MazF is an mRNA interferase, the RNA-cleaving toxin of a bacterial toxin-antitoxin system. The target here is a MazF from Bacillota, and its partner is a 94-residue minibinder.

Target sequence: MKSKNYYKEYKRGQVVYVDFGWKPNGVQGFIRPAVVVSADASNHCRAPQVTVCPLSSKLKDIKVHVKINPLDVNGLHLHKISDFMPEDMQTVSKSAIRGHIGYITVASNVMEEIDKSLITQLSLWETAKKLVREELLHGESKEEKIC

Starting binder: GLTLEVEVEANDPDVHADVLLVEEDNSVYVNIEAEDGEPVQVEVNLEEREPGSSPDHFKIDREVDKGNFHVKIKIERKGKKVKVKVKVKRLKKQ

In silico complex, binder last:
């Protein structure tokens, strides 16, 4: 089979324009900026979809929202402080992505805050703590055998 | 890529506007939200520039009513710089 579908690759932390009402018939919906939150392994060139969370310049005092300052994005065109909204997480077709804005910078703590926001939104804190504790116990056991 | 500079003026403190420059669409989108309503989006395709102007040096003026808003959009491009001025008036529906 020589015919294979290839799609653009996207990176976790990439900020893009997404048409959240996109239909296959080409009717335009409503375009917003959004942050790619799916893993890089899931965003590869053979995957037709990515998972994103939208940004809104209508700021709200909601605990799980993360404030994204334009200075936190190393690209052009984001010009207002915005809320990252994990409660509006959506998996979208790559065909709904209308453009590239930039990337959340490695120098900022914003990706860490996004990670915490996602863990909170999905109720994963206790599972994450359990997995880390299990890894530390196994690591301590291996270190003791060196002696 | 193109740089974007935005100025927004609204006659109502509960009205927020955001400007998106989507180069792949050759368009500017203006997203307008009020505290208690559905968001509204206005698209201006940059090919709507005046005839005879160059694609990298032009001005566009657009004025439209959409939803509960009267929207004036001025776009100016000079080389790689795009400046968008938006004035939003909330109509007397409330």
């Amino acid at each position: 089979m020589k015919s294979k579908n290839y799609y653009k690759e996207y990176k976790r932390g990439q900020v893009v324009y997404v048409d959240f009402g996109w239909k296959p018939n080409g009717v335009q919906g409503f375009i917003r900026p959004a942050v790619v939150v799916s893993a890089d392994a899931s965003n590869h060139c053979r995957a037709p979809q990515v998972t994103v969370c939208p940004l809104s310049s209508k700021l709200k005092d909601i605990k799980v929202h993360v404030k994204i300052n334009p200075l936190d994005v190393n690209g052009l065109h984001l010009h207002k402080i915005s809320d990252f909204m994990p409660e509006d997480m959506q998996t979208v077709s790559k065909s709904a992505i209308r453009g590239h804005i930039g990337y959340i910078t490695v120098a900022s703590n914003v990706m860490e805050e996004i990670d915490k926001s996602l863990i909170t939104q999905l109720s994963l804190w206790e599972t994450a703590k359990k997995l880390v504790r299990e890894e530390l116990l196994h690591g301590e056991s291996k270190e003791e055998k060196i002696c | 890529g193109l740089t974007l500079e935005v100025e927004v003026e609204a006659n109502d403190p509960d009205v927020h506007a955001d400007v998106l420059l989507v180069e792949e669409d050759n368009s500017v989108y203006v997203n307008i939200e009020a505290e208690d309503g559905e968001p509204v989006q206005v698209e201006v395709n940059l090919e709507e520039r005046e005839p005879g102007s160059s694609p990298d040096h032009f001005k566009i003026d657009r004025e439209v009513d959409k939803g509960n808003f009267h929207v004036k959009i001025k776009i100016e491009r000079k080389g790689k710089k795009v400046k968008v001025k938006v004035k939003v008036k909330r109509l007397k529906k409330q």

The site includes target strand residues Tyr17, Ile31 to Pro33 and Arg98 to His100, with loops around Phe30, Lys58 and His79. All structures and binding outcomes below come from computation, and none has been measured. Each design is built on, and compared with, the best so far, called the reference.

## Design 1: positions 4 and 23

The binder's Leu4, in the first strand, changes to Tyr, and its loop residue Glu23 to Pro. Both original residues rest against target His77. The variant is predicted to bind less avidly than the reference.

Tyr4 lies against target Leu76, while Pro23 finds no lasting contact. Binder residues 2, 18 and 19 lose hydrogen bonds to target His77 and His79, which may explain the decline. The starting binder remains the reference.

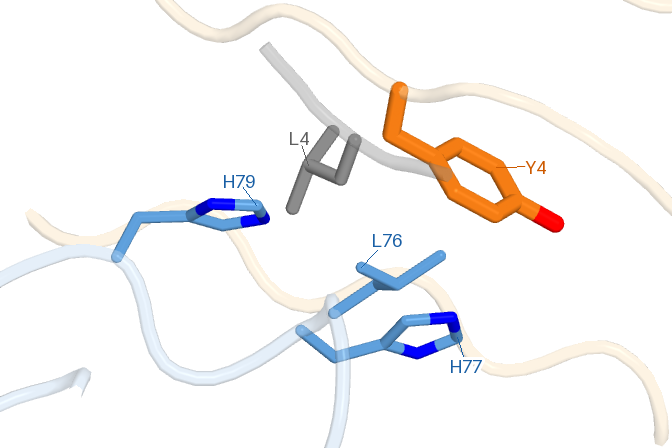
Leu4 to Tyr beside target Leu76, His77 and His79, with the old side chain gray, the new one orange and target residues blue. Only one of the repeated predictions is pictured each time, with dashes for its possible hydrogen bonds; a bond that most other predictions lack is treated as absent in the text.

## Design 2: positions 4 and 19

The substitutions are Leu4 to Val, shortening the side chain that meets target His77, and Val19 to Lys, where the second strand's backbone hydrogen-bonds to target His79. Predicted binding is greatly diminished.

No reliable bound arrangement emerges, so contacts cannot show which substitution is responsible. Neither is kept.

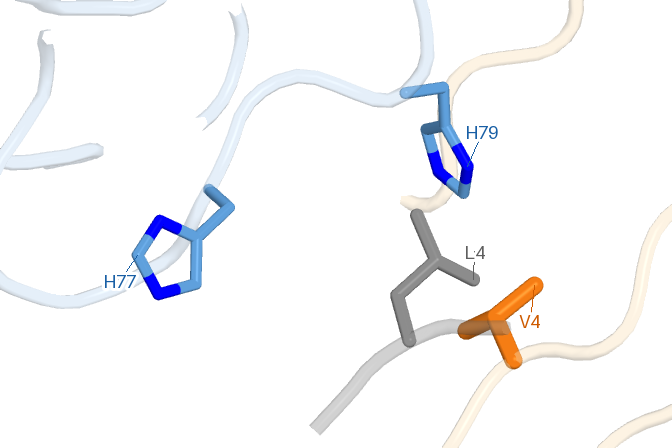
Leu4 to Val, with target His77 and His79.

## Design 3: positions 4, 20, 23 and 25

Leu4 to Tyr and Glu23 to Pro, at the target His77 contacts, are joined by Leu20 to Tyr and Asp25 to Met. Leu20, in the second strand, covers target Tyr17, Ile31 and Pro33; Asp25, in a loop, forms a salt bridge with target Arg98. Together they render the modelled binder much stickier toward the target.

Tyr4 now hydrogen-bonds to target Tyr17, lies against target Leu76 and His79, and makes a backbone hydrogen bond to the latter. Tyr20 spans target Tyr17, Arg32 and Pro33, Pro23 meets target Leu76, and Met25 lies along target Arg98.

Only Tyr20 and Met25 distinguish this design from design 1, so one or both account for the reversal. A broad ring and a flexible nonpolar chain plausibly seat the binder better, letting Tyr4 engage. This becomes the reference.

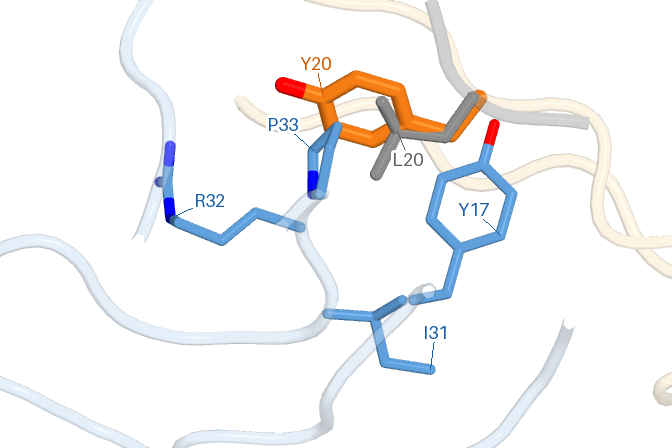
Leu20 to Tyr, with target Tyr17, Ile31, Arg32 and Pro33.

## Design 4: positions 5 and 35

Glu5 to Asp shortens a first-strand residue that grazes target His79, and Glu35 to Thr alters a loop residue without a persistent partner. The pair makes predicted binding weaker.

Both positions remain peripheral, and Tyr4 even gains a hydrogen bond to target His79. The contacts do not explain the loss, and the reference stands.

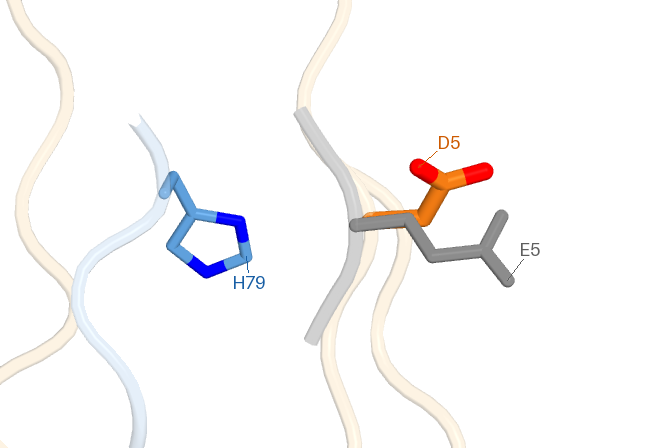
Glu5 to Asp, with target His79.

## Design 5: positions 31 and 41

Asn31 to Arg replaces a third-strand residue hydrogen-bonded to the backbone of target Ile31. Gln41 to Leu replaces a fourth-strand residue touching target Phe30. This variant is expected to bind far less avidly.

The binder docks differently: Arg31 hydrogen-bonds to the backbone of target Leu136 and Leu137, and Leu41 contacts these and target Arg133. The original site may accommodate the pair poorly. Both are discarded.

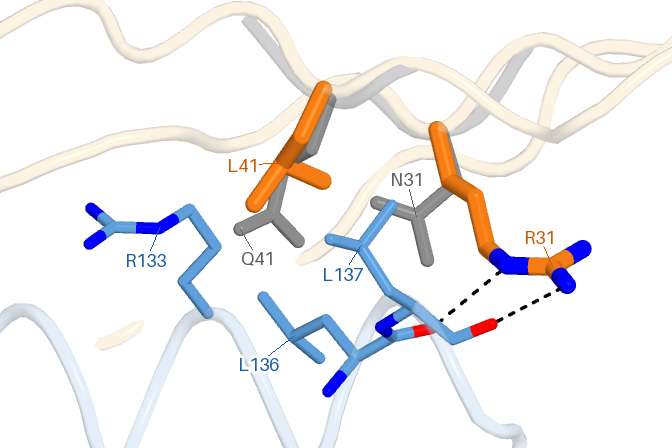
Asn31 to Arg and Gln41 to Leu near target Arg133, Leu136 and Leu137, with the old binder laid onto the new pose.

## Design 6: positions 4 and 25

Tyr4 to Leu removes the ring engaging target Tyr17, Leu76 and His79, and Met25 to Gly removes the side chain along target Arg98. Computed binding is sharply diminished.

Leu4 only brushes target His79, Gly25 scarcely reaches target Arg98, and the binder's Glu24 loses its hydrogen bond to the backbone of target His100. Loosening at both patches is the likely cause. The reference is unchanged.

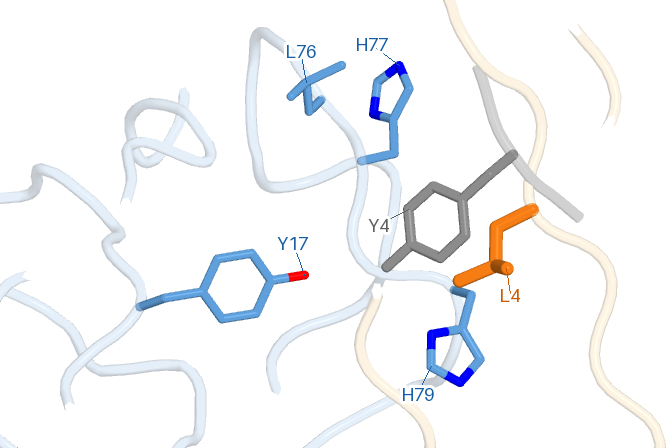
Tyr4 to Leu, with target Tyr17, Leu76, His77 and His79.

## Design 7: positions 17, 29, 33 and 39

This design carries Ala17 to Leu, Tyr29 to Gly, Glu33 to Asp and Pro39 to Ala. Ala17 makes a backbone hydrogen bond to target Lys80. In the third strand, Tyr29 covers target Ile31 and Glu33 grazes target Lys58, while loop residue Pro39 meets target Phe30. The changes leave the binder much less sticky in the prediction.

The complex cannot be placed with confidence. Glycine removes a packing surface and generally destabilizes strands, but any of the substitutions could contribute. None is retained.

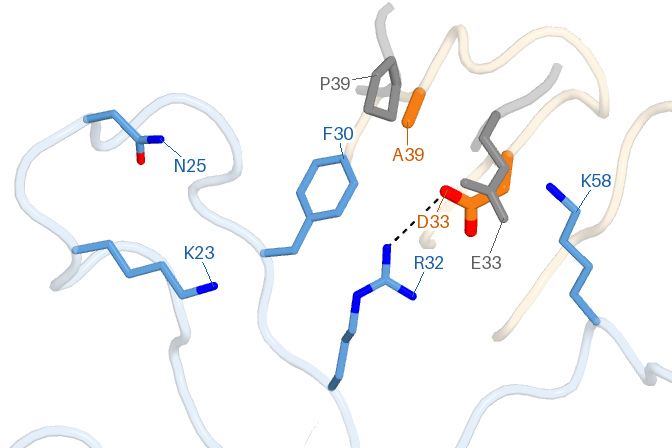
Pro39 to Ala and Glu33 to Asp, with target Phe30, Arg32 and Lys58 among the residues drawn.

## Design 8: positions 4, 24, 38 and 93

Tyr4 to Leu, beside target Tyr17, Leu76 and His79, accompanies Glu24 to Gly, Glu38 to Asp and Lys93 to His. Loop residue Glu24 touches target Gly99 and hydrogen-bonds to the backbone of target His100. Glu38 skims target Trp22, and Lys93 has no regular partner. The set makes modelled binding far weaker.

Leu4 hardly reaches target His79 and Gly24 disengages, while positions 38 and 93 stay marginal. The losses at 4 and 24 are the likelier causes. The reference holds.

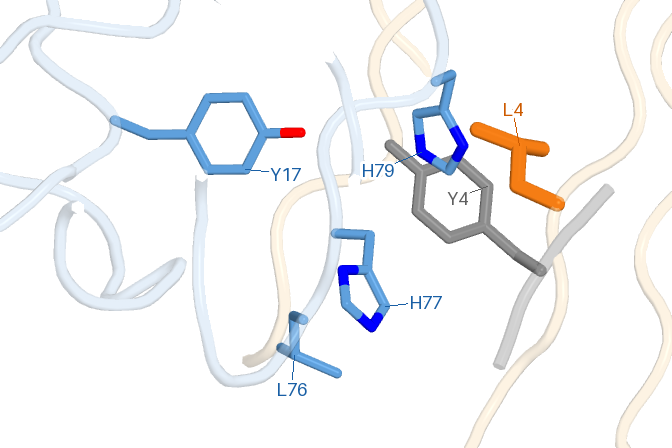
Tyr4 to Leu, with target Tyr17, Leu76, His77 and His79.

## Design 9: positions 6 and 31

Val6 to Pro alters a first-strand contact with target His79, and Asn31 to Val replaces the hydrogen-bond partner of the target Ile31 backbone. The variant is likely, by computation, to bind more avidly than the reference.

Pro6 keeps the contact with target His79, and Val31 settles against target Phe30. Tyr20 shifts from target Arg32 to Ile31, and Val22 gains target Arg98. Valine suits both a strand and an aromatic neighbor, which may outweigh the lost hydrogen bond, although proline's contribution cannot be separated. This becomes the reference.

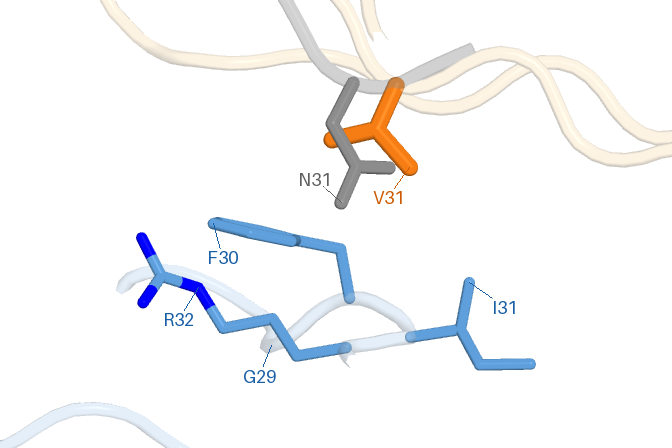
Asn31 to Val, with target Gly29, Phe30, Ile31 and Arg32.

## Design 10: positions 17, 18, 24 and 33

The substitutions are Ala17 to Ile, Asp18 to His, Glu24 to Gln and Glu33 to Asp. Ala17 bonds through its backbone to target Lys80; Asp18 forms a salt bridge with that lysine and a hydrogen bond with target Ser57. Glu24 engages target Gly99 and His100, and Glu33 pairs with target Lys58. Predicted binding is greatly diminished.

Ile17 and Asp33 preserve their predecessors' bonds. His18 keeps target Ser57 but loses the salt bridge, and Gln24 loses the hydrogen bond to target His100. Removing negative charge beside a basic surface is a plausible cause. The design is set aside.

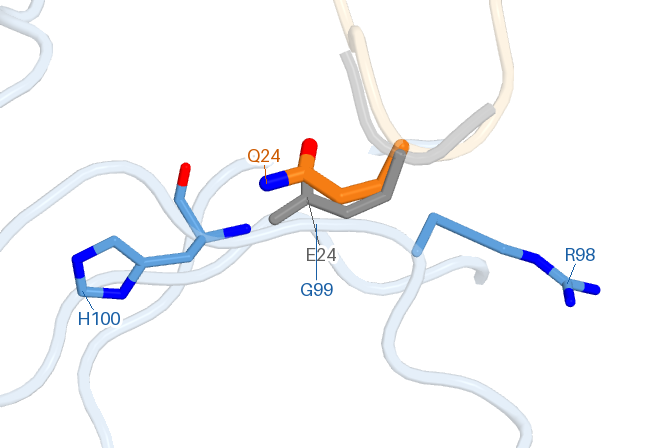
Glu24 to Gln, with target Arg98, Gly99 and His100.

## Design 11: positions 22 and 31

Val22 to Met enlarges a second-strand residue touching target Tyr17 and Arg98, and Val31 to Tyr enlarges the one against target Phe30. They render the modelled binder much less sticky.

Met22 trades target Arg98 for Ile31, Tyr31 reaches target Arg32 as well as Phe30, and Glu24 leaves target Gly99. Despite the new contacts, the extra bulk may disturb a close fit. Both valines stay.

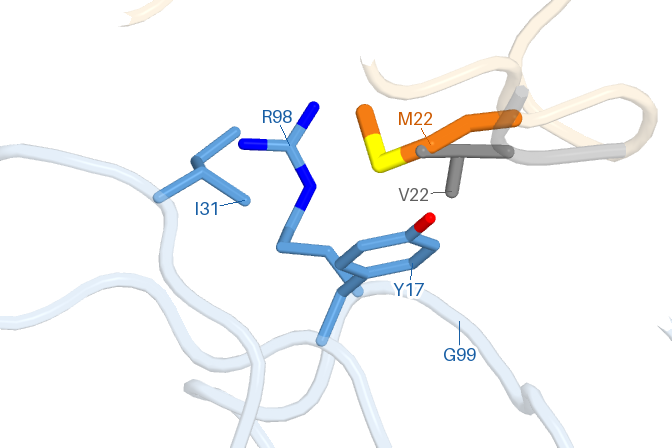
Val22 to Met, with target Tyr17, Ile31, Arg98 and Gly99.

## Design 12: positions 17, 20, 29 and 33

Ala17 to Leu and Glu33 to Asp alter the partners of target Lys80 and Lys58. Tyr20 to Phe alters the ring over target Tyr17, Ile31 and Pro33, and Tyr29 to Glu another ring on target Ile31. The combination makes expected binding far weaker.

Each position keeps its partners, so the contacts offer little explanation. A carboxylate against nonpolar target Ile31 may be costly, as may losing the Tyr20 hydroxyl. Nothing is carried forward.

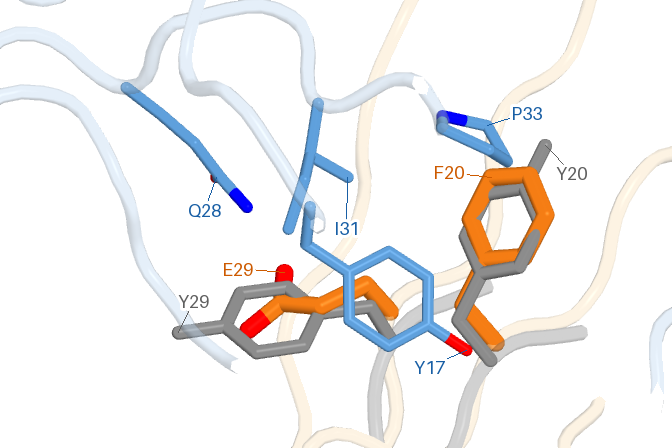
Tyr20 to Phe and Tyr29 to Glu, with target Tyr17, Gln28, Ile31 and Pro33.

## Design 13: positions 4, 6, 25 and 31

Tyr4 to Leu and Pro6 to Val change the residues against target His79, with Tyr4 also touching target Leu76. Met25 to Glu and Val31 to Asn change those on target Arg98 and Phe30. This variant is predicted to bind much less avidly.

Val6 keeps its contact, Glu25 forms a salt bridge with target Arg98, and Asn31 bonds to the target Ile31 backbone. However, Leu4 merely grazes target His77, and Pro23 leaves target Leu76. The polar gains apparently cannot replace the lost packing. The reference stands.

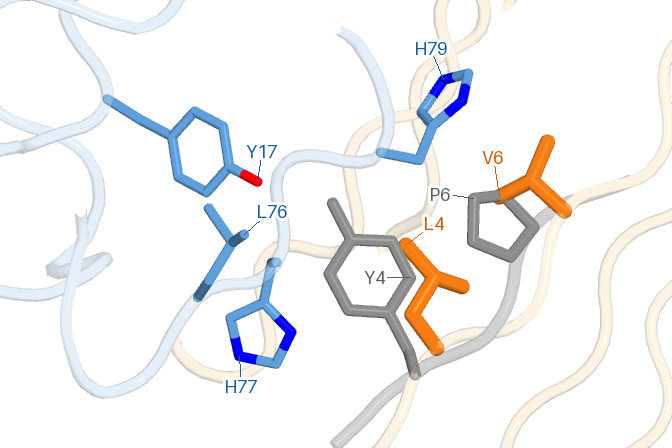
Tyr4 to Leu and Pro6 to Val, with target Tyr17, Leu76, His77 and His79.

## Design 14: positions 4, 18, 24 and 29

Here the changes are Tyr4 to Lys, Asp18 to Ser, Glu24 to Thr and Tyr29 to Gly. The old residues engage, respectively, target Leu76 and His79, Ser57 and Lys80, Gly99 and His100, and Ile31. Computed binding is severely diminished.

No dependable complex is obtained. Removing aromatic and acidic side chains across the interface probably leaves too little to position the binder. The substitutions are dropped.

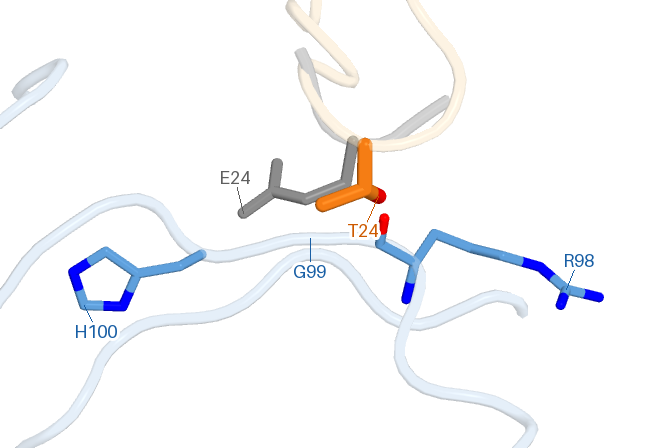
Glu24 to Thr near target Arg98, Gly99 and His100, with the variant laid onto the reference pose.

## Design 15: positions 4, 6, 25 and 66

Tyr4 to Leu, Pro6 to Val and Met25 to Glu again alter the contacts with target Leu76, His79 and Arg98. Lys66 to Glu changes a fifth-strand residue with no steady partner. The modelled binder becomes far less sticky.

Leu4 only skims target His77, Val6 stays on target His79, and Glu66 remains unengaged. Glu25 pairs with target Arg98, which Val22 no longer touches. Retaining Val31 does not rescue the design, suggesting that positions 4, 6 and 25 matter as a group. The reference is unchanged.

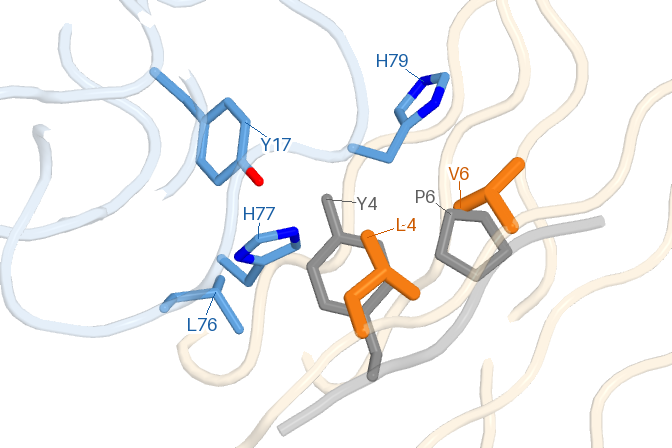
Tyr4 to Leu and Pro6 to Val, with target Tyr17, Leu76, His77 and His79.

## Design 16: positions 4, 22, 23 and 38

The substitutions are Tyr4 to Ile, Val22 to Ala, Pro23 to Val and Glu38 to Arg. Tyr4 and Pro23 share target Leu76, and Tyr4 also binds target His79. Val22 touches target Tyr17 and Arg98, and Glu38 brushes target Val27. The changes make predicted binding much weaker.

Ile4 and Val23 make only glancing contacts with the target's histidines, Ala22 keeps only target Tyr17, and Arg38 finds no partner. Lost packing on target Leu76 and Arg98 is the likely reason. None is kept.

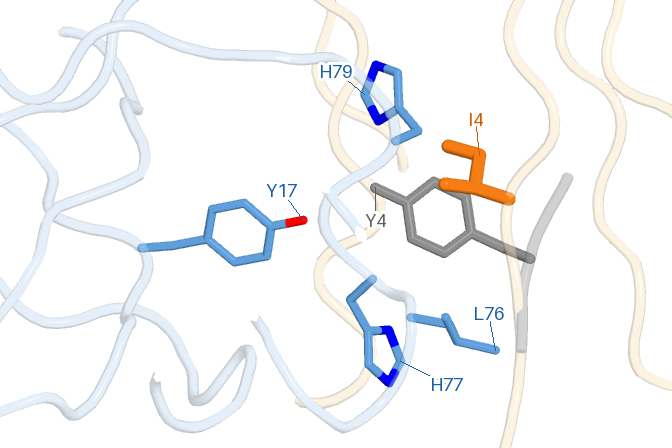
Tyr4 to Ile, with target Tyr17, Leu76, His77 and His79.

## What the predictions favor

Design 9 is the best overall, with a confidently modelled interface and predicted binding far stronger than that of the starting binder. It carries Leu4 to Tyr, Val6 to Pro, Leu20 to Tyr, Glu23 to Pro, Asp25 to Met and Asn31 to Val.

Final binder: GLTYEPEVEANDPDVHADVYLVPEMNSVYVVIEAEDGEPVQVEVNLEEREPGSSPDHFKIDREVDKGNFHVKIKIERKGKKVKVKVKVKRLKKQ

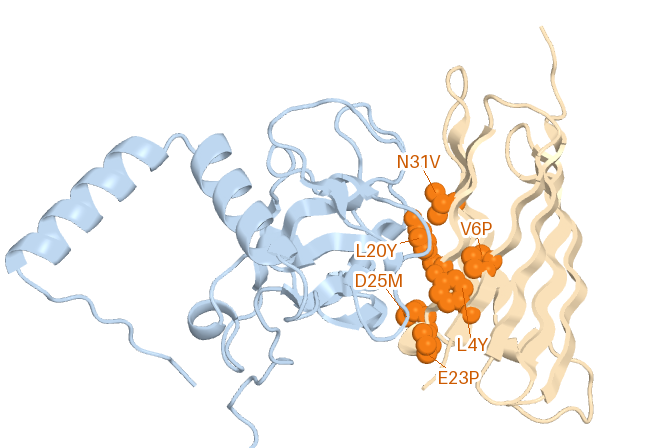
The final complex, with the target pale blue, the binder pale orange and side chains that differ from the start as orange spheres.

The predictions favor broad aromatic side chains at binder positions 4, 20 and 29: tyrosine against target Leu76 and His79, tyrosine over target Tyr17, Ile31 and Pro33, and another on target Ile31. Every design that removes Tyr4 fares much worse, though always with other changes, and design 1 shows that introducing it does not ensure a gain.

Compact nonpolar residues fill in around these rings: Pro6 on target His79, Val22 on target Tyr17 and Arg98, Pro23 on target Leu76, and Val31 with Pro39 on target Phe30. Met25 lies along target Arg98, and designs offering a salt bridge there instead do less well. Acidic residues appear better placed at binder positions 18, 24 and 33, facing target Lys80, the His100 backbone and Lys58. Backbone hydrogen bonds from binder residues 4, 17 and 21, and the bond from Gln41 to the target Ile31 backbone, complete the interface.

Since no substitution is tested alone, the cautions apply to combinations. The predictions disfavor those that remove the tyrosines, neutralize Asp18 and Glu24, add bulk at positions 22 and 31, or put glycine at a contact position.